# An antibody Fv against a DUF4097 protein

Our starting design was an antibody Fv that lay across the strands of a DUF4097 domain-containing protein from Chloroflexota. Every structure and binding effect here was computed, and none was measured.

Target: MPNGAITITCVEGDYTLGTSNGRITVKNVRGAFDIRTSNGSIEFDGELLPGRDNRVRTSNGSVSIIQPGLPSMSLDASTSNGSVVSGIPMTTISSEKTHLRATVGNGDVELSVQTSNGSITFR

Starting design: VH: QVQLVQSGSEVKKPGASVKVSCKASGYDFEFYDISWVRQAPGQGLEWMGWINAGGSGTKYGNNLQGRVTVTTDTSTATAYMEVRSLTSDDTAVYYCARTELIFSSRIFDVWGQGTLVTVSS VL: DVVMTQSPLSLPVTLGQPASISCRSSQSFFNKFFRKYVNWFQQRPGQSPRRLIYKASKRDSGVPDRFSGSGSGTTFTLKISRVEAEDVGIYYCMQTFQLPATFGQGTKVEIK

Folding the sequences together gives this model.
């Protein structure tokens, strides 16, 4: 696992990205994503390919999911110590302070998000 | 090669405790979760508990929460399950499996080989 | 708890013939979402369970295409299009939508 921050821009494809220590920022890319860090926050503003599965996970850090285009997606987001908060419209399947399951539109893209110590926000 | 290797079989007397280990290899242990499942002889599968490998989150099955403790050691990529106050009803093969709490293609996708725990007087 | 009920519990099948195993959940209100948490496992004699199907219908890597999963609402089905000798074993459905994760009772498939 490399150390340090990772920033990706302007590429379409399948991404598996990981670091041990460092913030991950995903912007201006289109694809399917498996994004991981141990100690760092994640800012995710990637364009999601239809019908694909996406995973965003950290252990110690917050995750900001930025999807202002409101793509058709199914969401499953969980933390142990923190909260899951949505600032975008969605159809809630279940919602607890630490665990949110919801859909936007038809829910055909899958996005799963997990941290242990930190919060998850959708905006 | 993703793999979960469990500790060897155990024979215990009623009232004792047992601790089973589950060592992961071939993947980044701290980015997945571990569940424990048991199977009494000739019976089906019973989920026992779950732990996230990178944090403090645990969850337990019904009727076992008071006697079961799951832990991890990320430095050795190893999960542990301890069952206390054993009775003959705890005789089973105990499995660890890689999983996640959220939806994923990684739900119970890799299983350990199983650890037989026999509880007899 | 979500109860998963399998039918049949015993399934003797002639070699080369199809087999079908049903799994019914006690909850189905979120059928398009719930199916994402439905899995099928094969346990050959003396072995650990092996995942066959995840998200109700997606075949795991290395699983022969004679295995297929389907279902929505409360009912999920595992089908084997042509049973082979190596398919002998016990098959379990499972849900992970709501903890505790629960398995069906198992369906023993054997060649008659």
């Amino acid at each position: 696992m490399p150390n340090g921050a990772i920033t990706i821009t302007c590429v379409e494809g399948d991404y598996t990205l990981g670091t041990s220590n460092g913030r991950i920022t995903v912007k201006n890319v289109r694809g399917a994503f498996d994004i991981r860090t141990s100690n760092g926050s994640i800012e995710f503003d990637g364009e999601l390919l239809p019908g694909r599965d996406n995973r965003v996970r950290t252990s110690n850090g917050s995750v900001s999911i930025i999807q202002p285009g409101l793509p058709s997606m199914s969401l499953d987001a969980s933390t142990s110590n923190g909260s899951v908060v949505s600032g975008i419209p969605m159809t809630t399947i279940s919602s607890e302070k630490t665990h949110l399951r919801a859909t936007v539109g038809n829910g055909d893209v899958e996005l799963s998000v997990q941290t242990s110590n930190g919060s998850i926000t959708f905006r | 090669q993703v793999q979960l290797v469990q500790s060897g079989s155990e024979v215990k007397k009623p009232g004792a405790s047992v601790k089973v280990s589950c060592k992961a290899s071939g993947y980044d242990f701290e980015f997945y979760d571990i569940s424990w499942v048991r199977q009494a002889p000739g019976q089906g599968l019973e989920w026992m508990g779950w732990i996230n490998a990178g944090g403090s989150g645990t969850k337990y099955g019904n009727n076992l929460q008071g006697r079961v403790t799951v832990t991890t050691d990320t430095s050795t990529a190893t999960a542990y399950m301890e069952v206390r106050s054993l009775t003959s009803d705890d005789t089973a093969v105990y499995y660890c499996a890689r999983t996640e709490l959220i939806f994923s293609s990684r739900i119970f996708d890799v299983w350990g080989q199983g650890t037989l725990v026999t509880v007899s007087s | 708890d979500v109860v998963m009920t399998q039918s049949p519990l015993s399934l003797p099948v002639t070699l080369g013939q199809p087999a079908s195993i049903s799994c019914r959940s006690s909850q189905s209100f979120f059928n398009k979402f719930f199916r994402k948490y439905v899995n099928w496992f094969q346990q050959r004699p003396g072995q650990s369970p092996r995942r066959l199907i995840y998200k109700a219908s997606k075949r795991d890597s290395g699983v022969p295409d004679r295995f297929s999963g389907s279902g929505s609402g409360t009912t999920f089905t595992l089908k084997i299009s042509r049973v082979e000798a190596e398919d002998v074993g016990i098959y379990y459905c499972m849900q992970t939508f709501q903890l505790p994760a629960t398995f069906g009772q198992g369906t023993k498939v054997e060649i008659k």

Binder residues are marked heavy or light and numbered sequentially along each chain; unmarked residues are the target's. Heavy CDR-H1 and CDR-H3 met the arginines R36, R55 and R57, heavy F103 rested on the strands around L75 and L111, and the light chain gathered around R101 and E110.

## Heavy D33N/G54D/E100S, light F97Y

We began at the arginines. Heavy D33 formed a salt bridge with R57, heavy E100 with R55 and R57. Light F97 lay against R101, and heavy G54 had no stable partner.

With these substitutions applied, predicted binding fell sharply. No reliable placement emerged, plausibly because both acids facing R57 were gone.

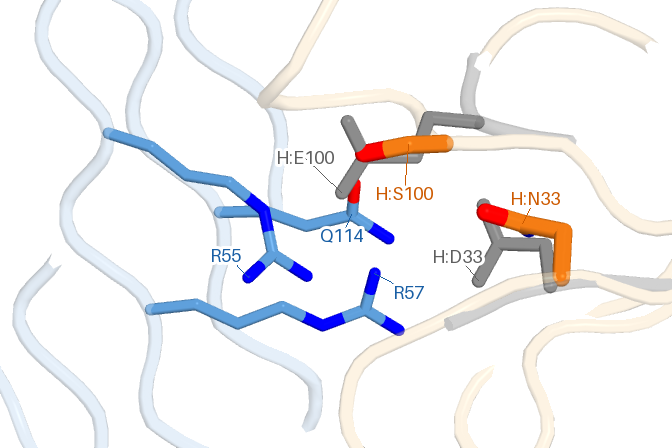
Heavy E100S/D33N overlaid on the earlier pose near R55, R57 and Q114, with old side chains gray, new ones orange and target residues blue. These views use one predicted model apiece and draw its polar contacts as dashes; the discussion ignores those that don't recur across predictions.

## Heavy F31N/I102F, light Y37S/F97Y

Heavy F31 nestled against M1 and R36 through S38, and heavy I102 against D76 and S112. Light Y37 hydrogen-bonded to D76 and R101, beside light F97.

My read of the prediction was a large loss in affinity. The pose shifted: heavy N31 held less of its patch, heavy F102 only grazed Q114, and light S37 lost touch, while light Y97 kept the old contacts. Several anchors seemed to slip together.

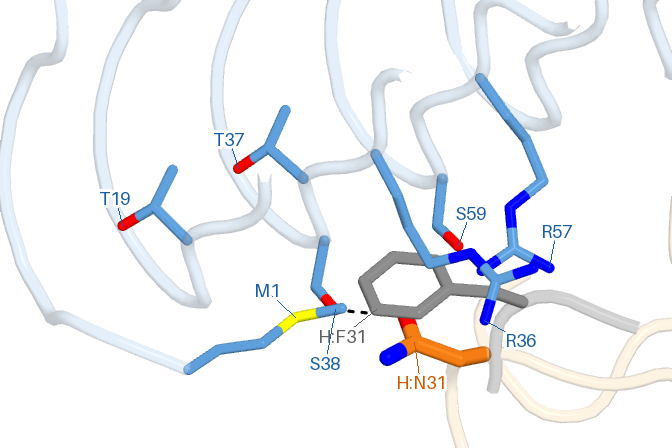
Heavy F31N near R36, S38 and R57.

## Heavy F31L/Y32L, light F30P/F97M

Here four aromatics changed. Heavy F31 covered R36 through S38, heavy Y32 brushed the arginines, light F97 met R101, and light F30 had no lasting contact.

Note the result: much weaker predicted affinity, with no dependable pose. Flat rings stack well on arginine, which the replacements perhaps could not imitate.

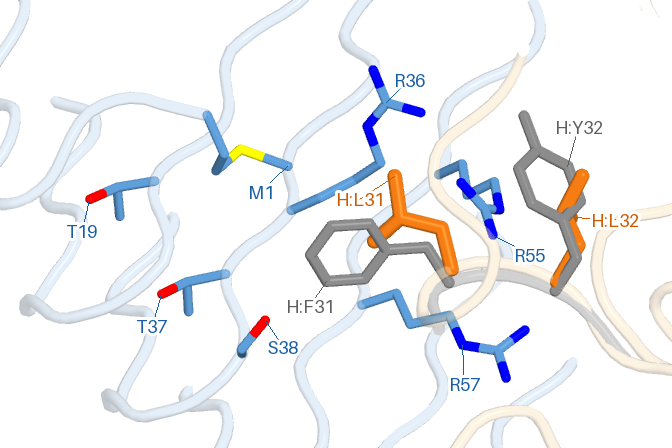
Heavy F31L/Y32L overlaid on the earlier pose near R36, R55 and R57.

## Heavy E30W/D33E

Heavy E30 hydrogen-bonded to S38, and heavy D33 paired with R57.

In summary, this was a major predicted setback. Heavy W30 leaned on S38 and S59 without the hydrogen bond, and heavy E33 merely skimmed Q114. Keeping the charge had not kept the salt bridge, so side-chain length probably mattered.

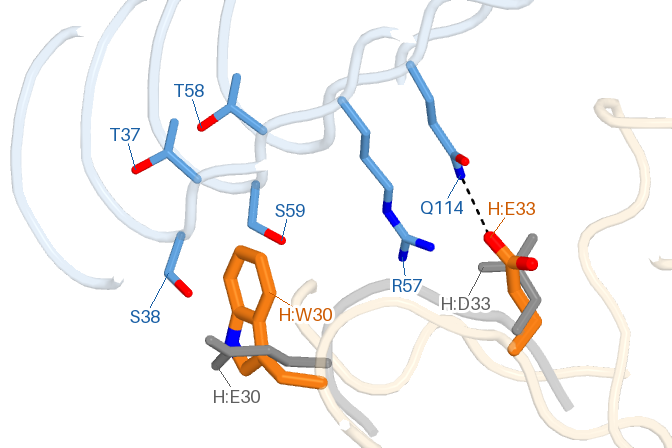
Heavy E30W/D33E near S38, R57, S59 and Q114.

## Heavy F31Y/D33E/I102L, light F97H

These conservative substitutions involved heavy F31 at R36, heavy D33 at R57, heavy I102 at D76 and S112, and light F97 at R101.

Once they were applied, computed binding dropped steeply, and the placement became uncertain. Heavy D33E was again a suspect, though nothing isolated it.

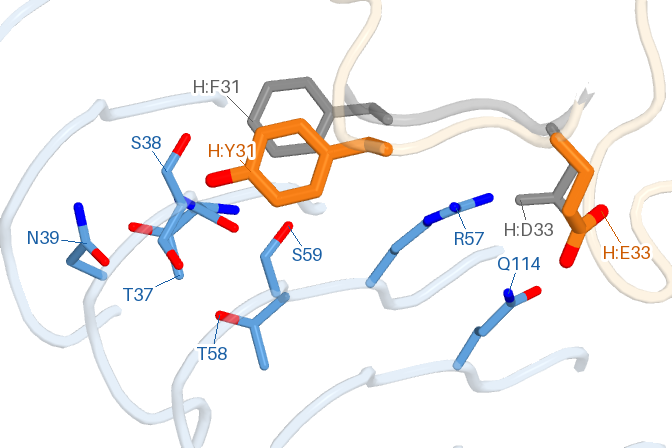
Heavy F31Y/D33E overlaid on the earlier pose near S38, R57 and Q114.

## Heavy F31Q, light F33Q/Y37D/K55N

Heavy F31 sat on R36. Light F33 covered I93, R101 and T103, light Y37 bonded to D76 and R101, and light K55 paired with D53 and E110.

I read this one as a severe predicted loss. The Fv found no convincing pose, presumably having surrendered too much aromatic surface and charge pairing.

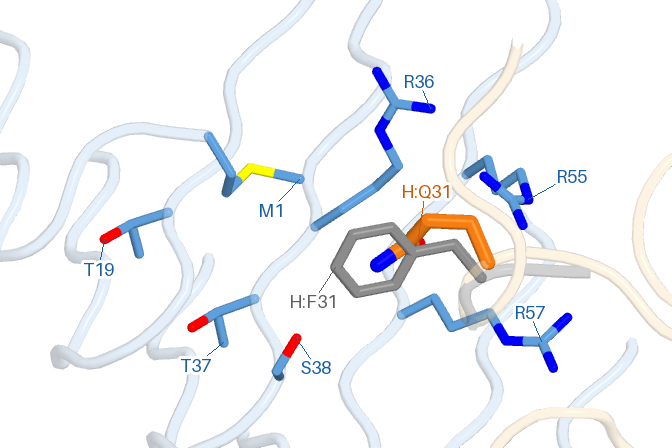
Heavy F31Q overlaid on the earlier pose near R36, T37 and S38.

## Heavy E30T/N52D/G57A, light F30Y

Now consider the rim, where heavy E30 bonded to S38 and heavy N52 to S116. Heavy G57 just reached S80, and light F30 had no regular partner.

Note that predicted affinity improved, making this the running best. Heavy T30 kept S38 and added a backbone hydrogen bond with S59, heavy D52 bonded to S80 and S116, and light Y30 settled on I93. Heavy A57 still only grazed S80. Short polar groups apparently suited these serine-rich loops, although the credit belonged to the set.

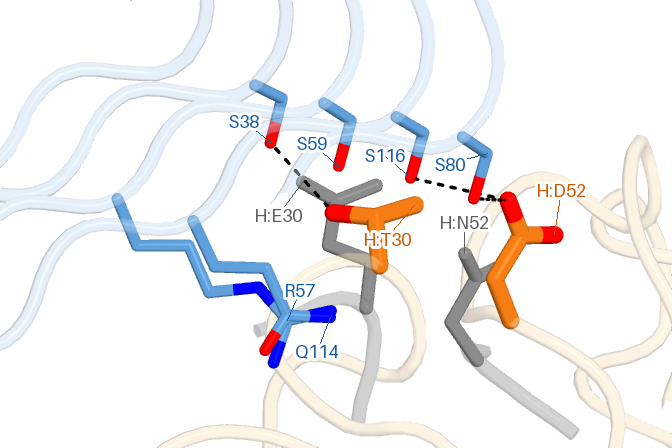
Heavy E30T/N52D near S38, S59, S80 and S116.

## Heavy E100D, light F29L

Heavy E100 bridged R55 and R57, while light F29 made no consistent target contact.

The summary here was a large predicted setback, without a trustworthy pose. Aspartate may have been too short to span the arginines, though the light substitution could also have disturbed its loop.

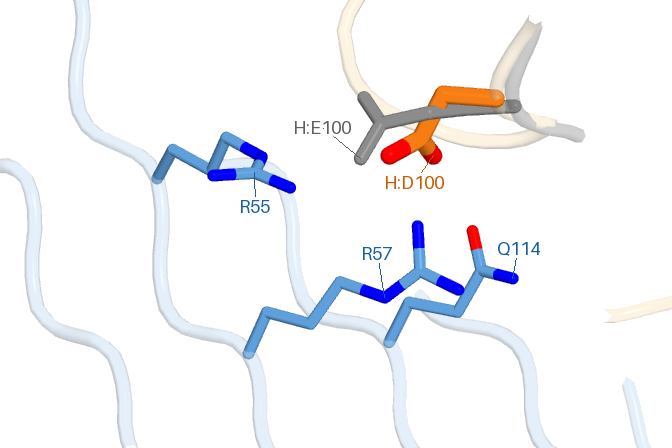
Heavy E100D overlaid on the earlier pose near R55 and R57.

## Heavy D28E/F31W/D33W/R106E

Heavy D28 brushed S38, heavy F31 covered R36 through S38, and heavy D33 held R57 and Q114. Heavy R106 paired with D34 but sat near the like-charged R36 and R55.

With these applied, predicted binding stayed about level, and the running best stood. Heavy E28 bonded to S20, heavy W31 lay on G18 and R36, and heavy E106 formed salt bridges with R36 and R55. Heavy W33 made only glancing contacts, but heavy D52 picked up R57, which may have compensated.

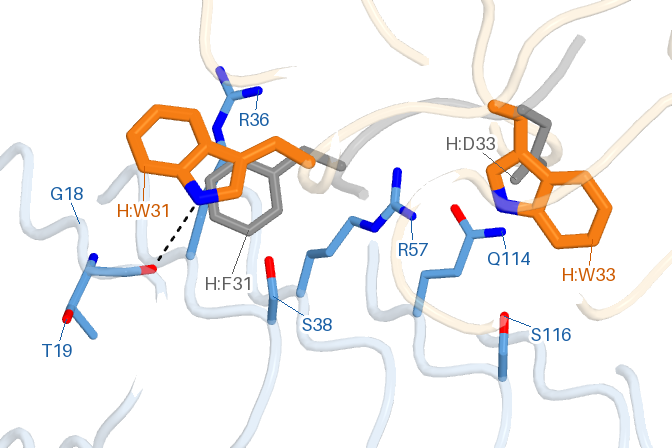
Heavy F31W/D33W near G18, R36, R57 and Q114.

## Heavy F31Y/S56H

Heavy F31 again started on R36 through S38, and heavy S56 hydrogen-bonded to N81.

My read was no real difference in predicted affinity, so neither substitution was kept. Heavy Y31 stayed on R36 and T37 and bonded to the T19 backbone, while heavy H56 rested on S116 and N117. Position 31 on the heavy chain seemed to accept different rings.

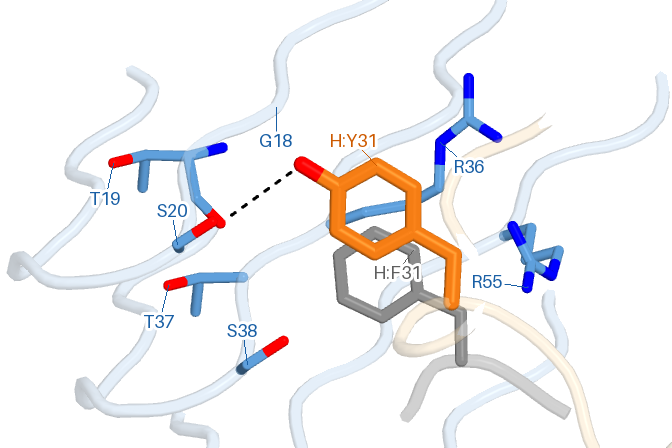
Heavy F31Y near T19, R36 and T37.

## Heavy D28K/D33Q/S56R/E100P

Heavy D33 and heavy E100 shared R57, heavy S56 bonded to N81, and heavy D28 was marginally in touch with S38.

Note the far weaker predicted affinity, with no credible placement. Removing acids and adding bases likely clashed with this arginine-rich face, and proline may have strained CDR-H3.

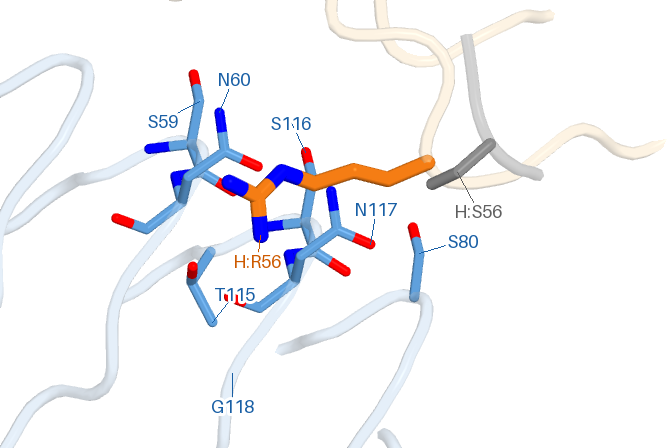
Heavy S56R overlaid on the earlier pose near N60, S116 and N117.

## Heavy D33Y/D52Y

Heavy D33 engaged R57 and Q114, and heavy D52 engaged S80 and S116.

In sum, we saw a big predicted setback and an unresolved pose. A ring had been tolerated at heavy 33 when heavy D52 could take over R57; here, I suspect, losing that backup mattered.

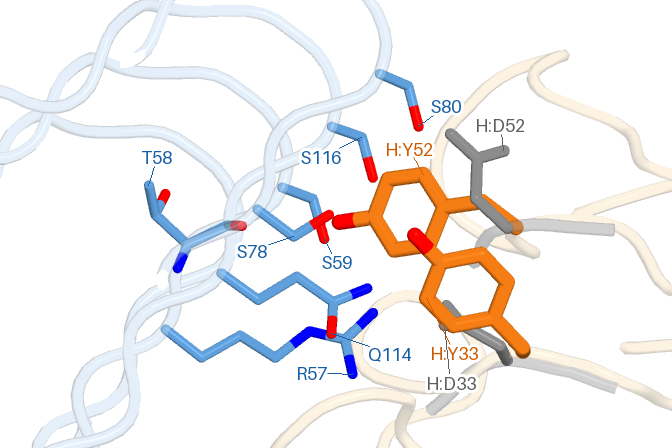
Heavy D52Y/D33Y overlaid on the earlier pose near R57, S80 and S116.

## Heavy S56G, light A101P

Heavy S56 bonded to N81, and light A101 had no persistent target contact.

With this pair applied, predicted binding rose, giving a new running best. Neither new residue held the target. Elsewhere, heavy D52 traded its S80 bond for a salt bridge with R57, the heavy Y32 backbone bonded to R57, and heavy F31 exchanged S38 for T19. Altered loop flexibility might explain this indirect effect.

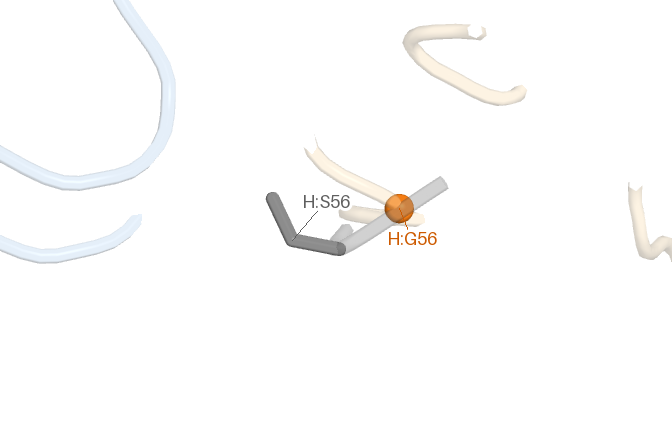
Heavy S56G, with the old binder overlaid on the new pose and no target residue close enough to draw.

## Heavy F31V/W50F/G55R, light T96Y

Heavy F31 lay on T19, R36 and T37, and the heavy G55 backbone bonded to N117. Heavy W50 skimmed S80, Q114 and S116, and light T96 skimmed R101.

My reading was a steep predicted loss, with no well-defined pose. Losing the heavy F31 ring or crowding the glycine-rich turn could each have contributed.

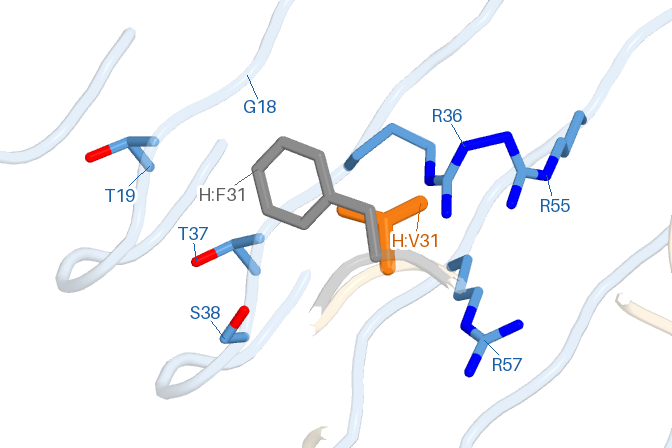
Heavy F31V overlaid on the earlier pose near T19, R36 and T37.

## What this target wanted

The best design carried heavy E30T/N52D/S56G/G57A and light F30Y/A101P, and was predicted to bind better than the start, with a confidently modelled interface.

Final design: VH: QVQLVQSGSEVKKPGASVKVSCKASGYDFTFYDISWVRQAPGQGLEWMGWIDAGGGATKYGNNLQGRVTVTTDTSTATAYMEVRSLTSDDTAVYYCARTELIFSSRIFDVWGQGTLVTVSS VL: DVVMTQSPLSLPVTLGQPASISCRSSQSFYNKFFRKYVNWFQQRPGQSPRRLIYKASKRDSGVPDRFSGSGSGTTFTLKISRVEAEDVGIYYCMQTFQLPPTFGQGTKVEIK

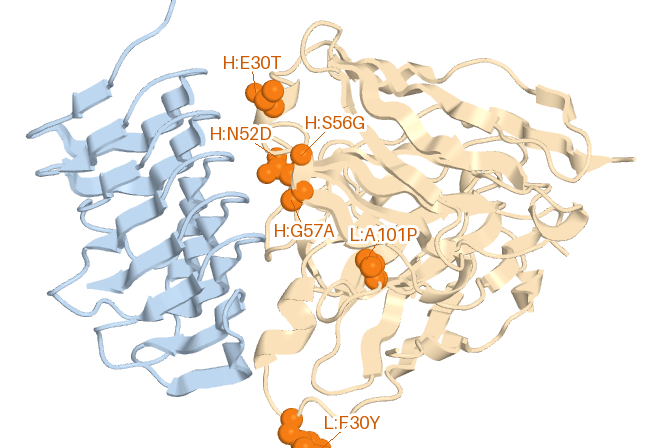
The final complex, target pale blue and binder pale orange, with side chains differing from the start as orange spheres.

So what did the predictions favor? First came acids at the arginines: glutamate at heavy 100 for R55 and R57, and aspartate at heavy 33 and 52 for R57. Next was a ring at heavy 31 over R36, and small residues such as heavy T30 and heavy G56 at the rim.

The favored designs also kept heavy I102 and heavy F103 on the strands, light F33, light Y37 and light F97 around R101, and light K36 and light K55 against E110, though these were changed only in groups or never.

The predictions argued against non-aromatic residues at heavy 31, leaving R57 short of acidic partners, and assuming that aspartate and glutamate were interchangeable. Since substitutions always came together, each of these lessons remained an inference.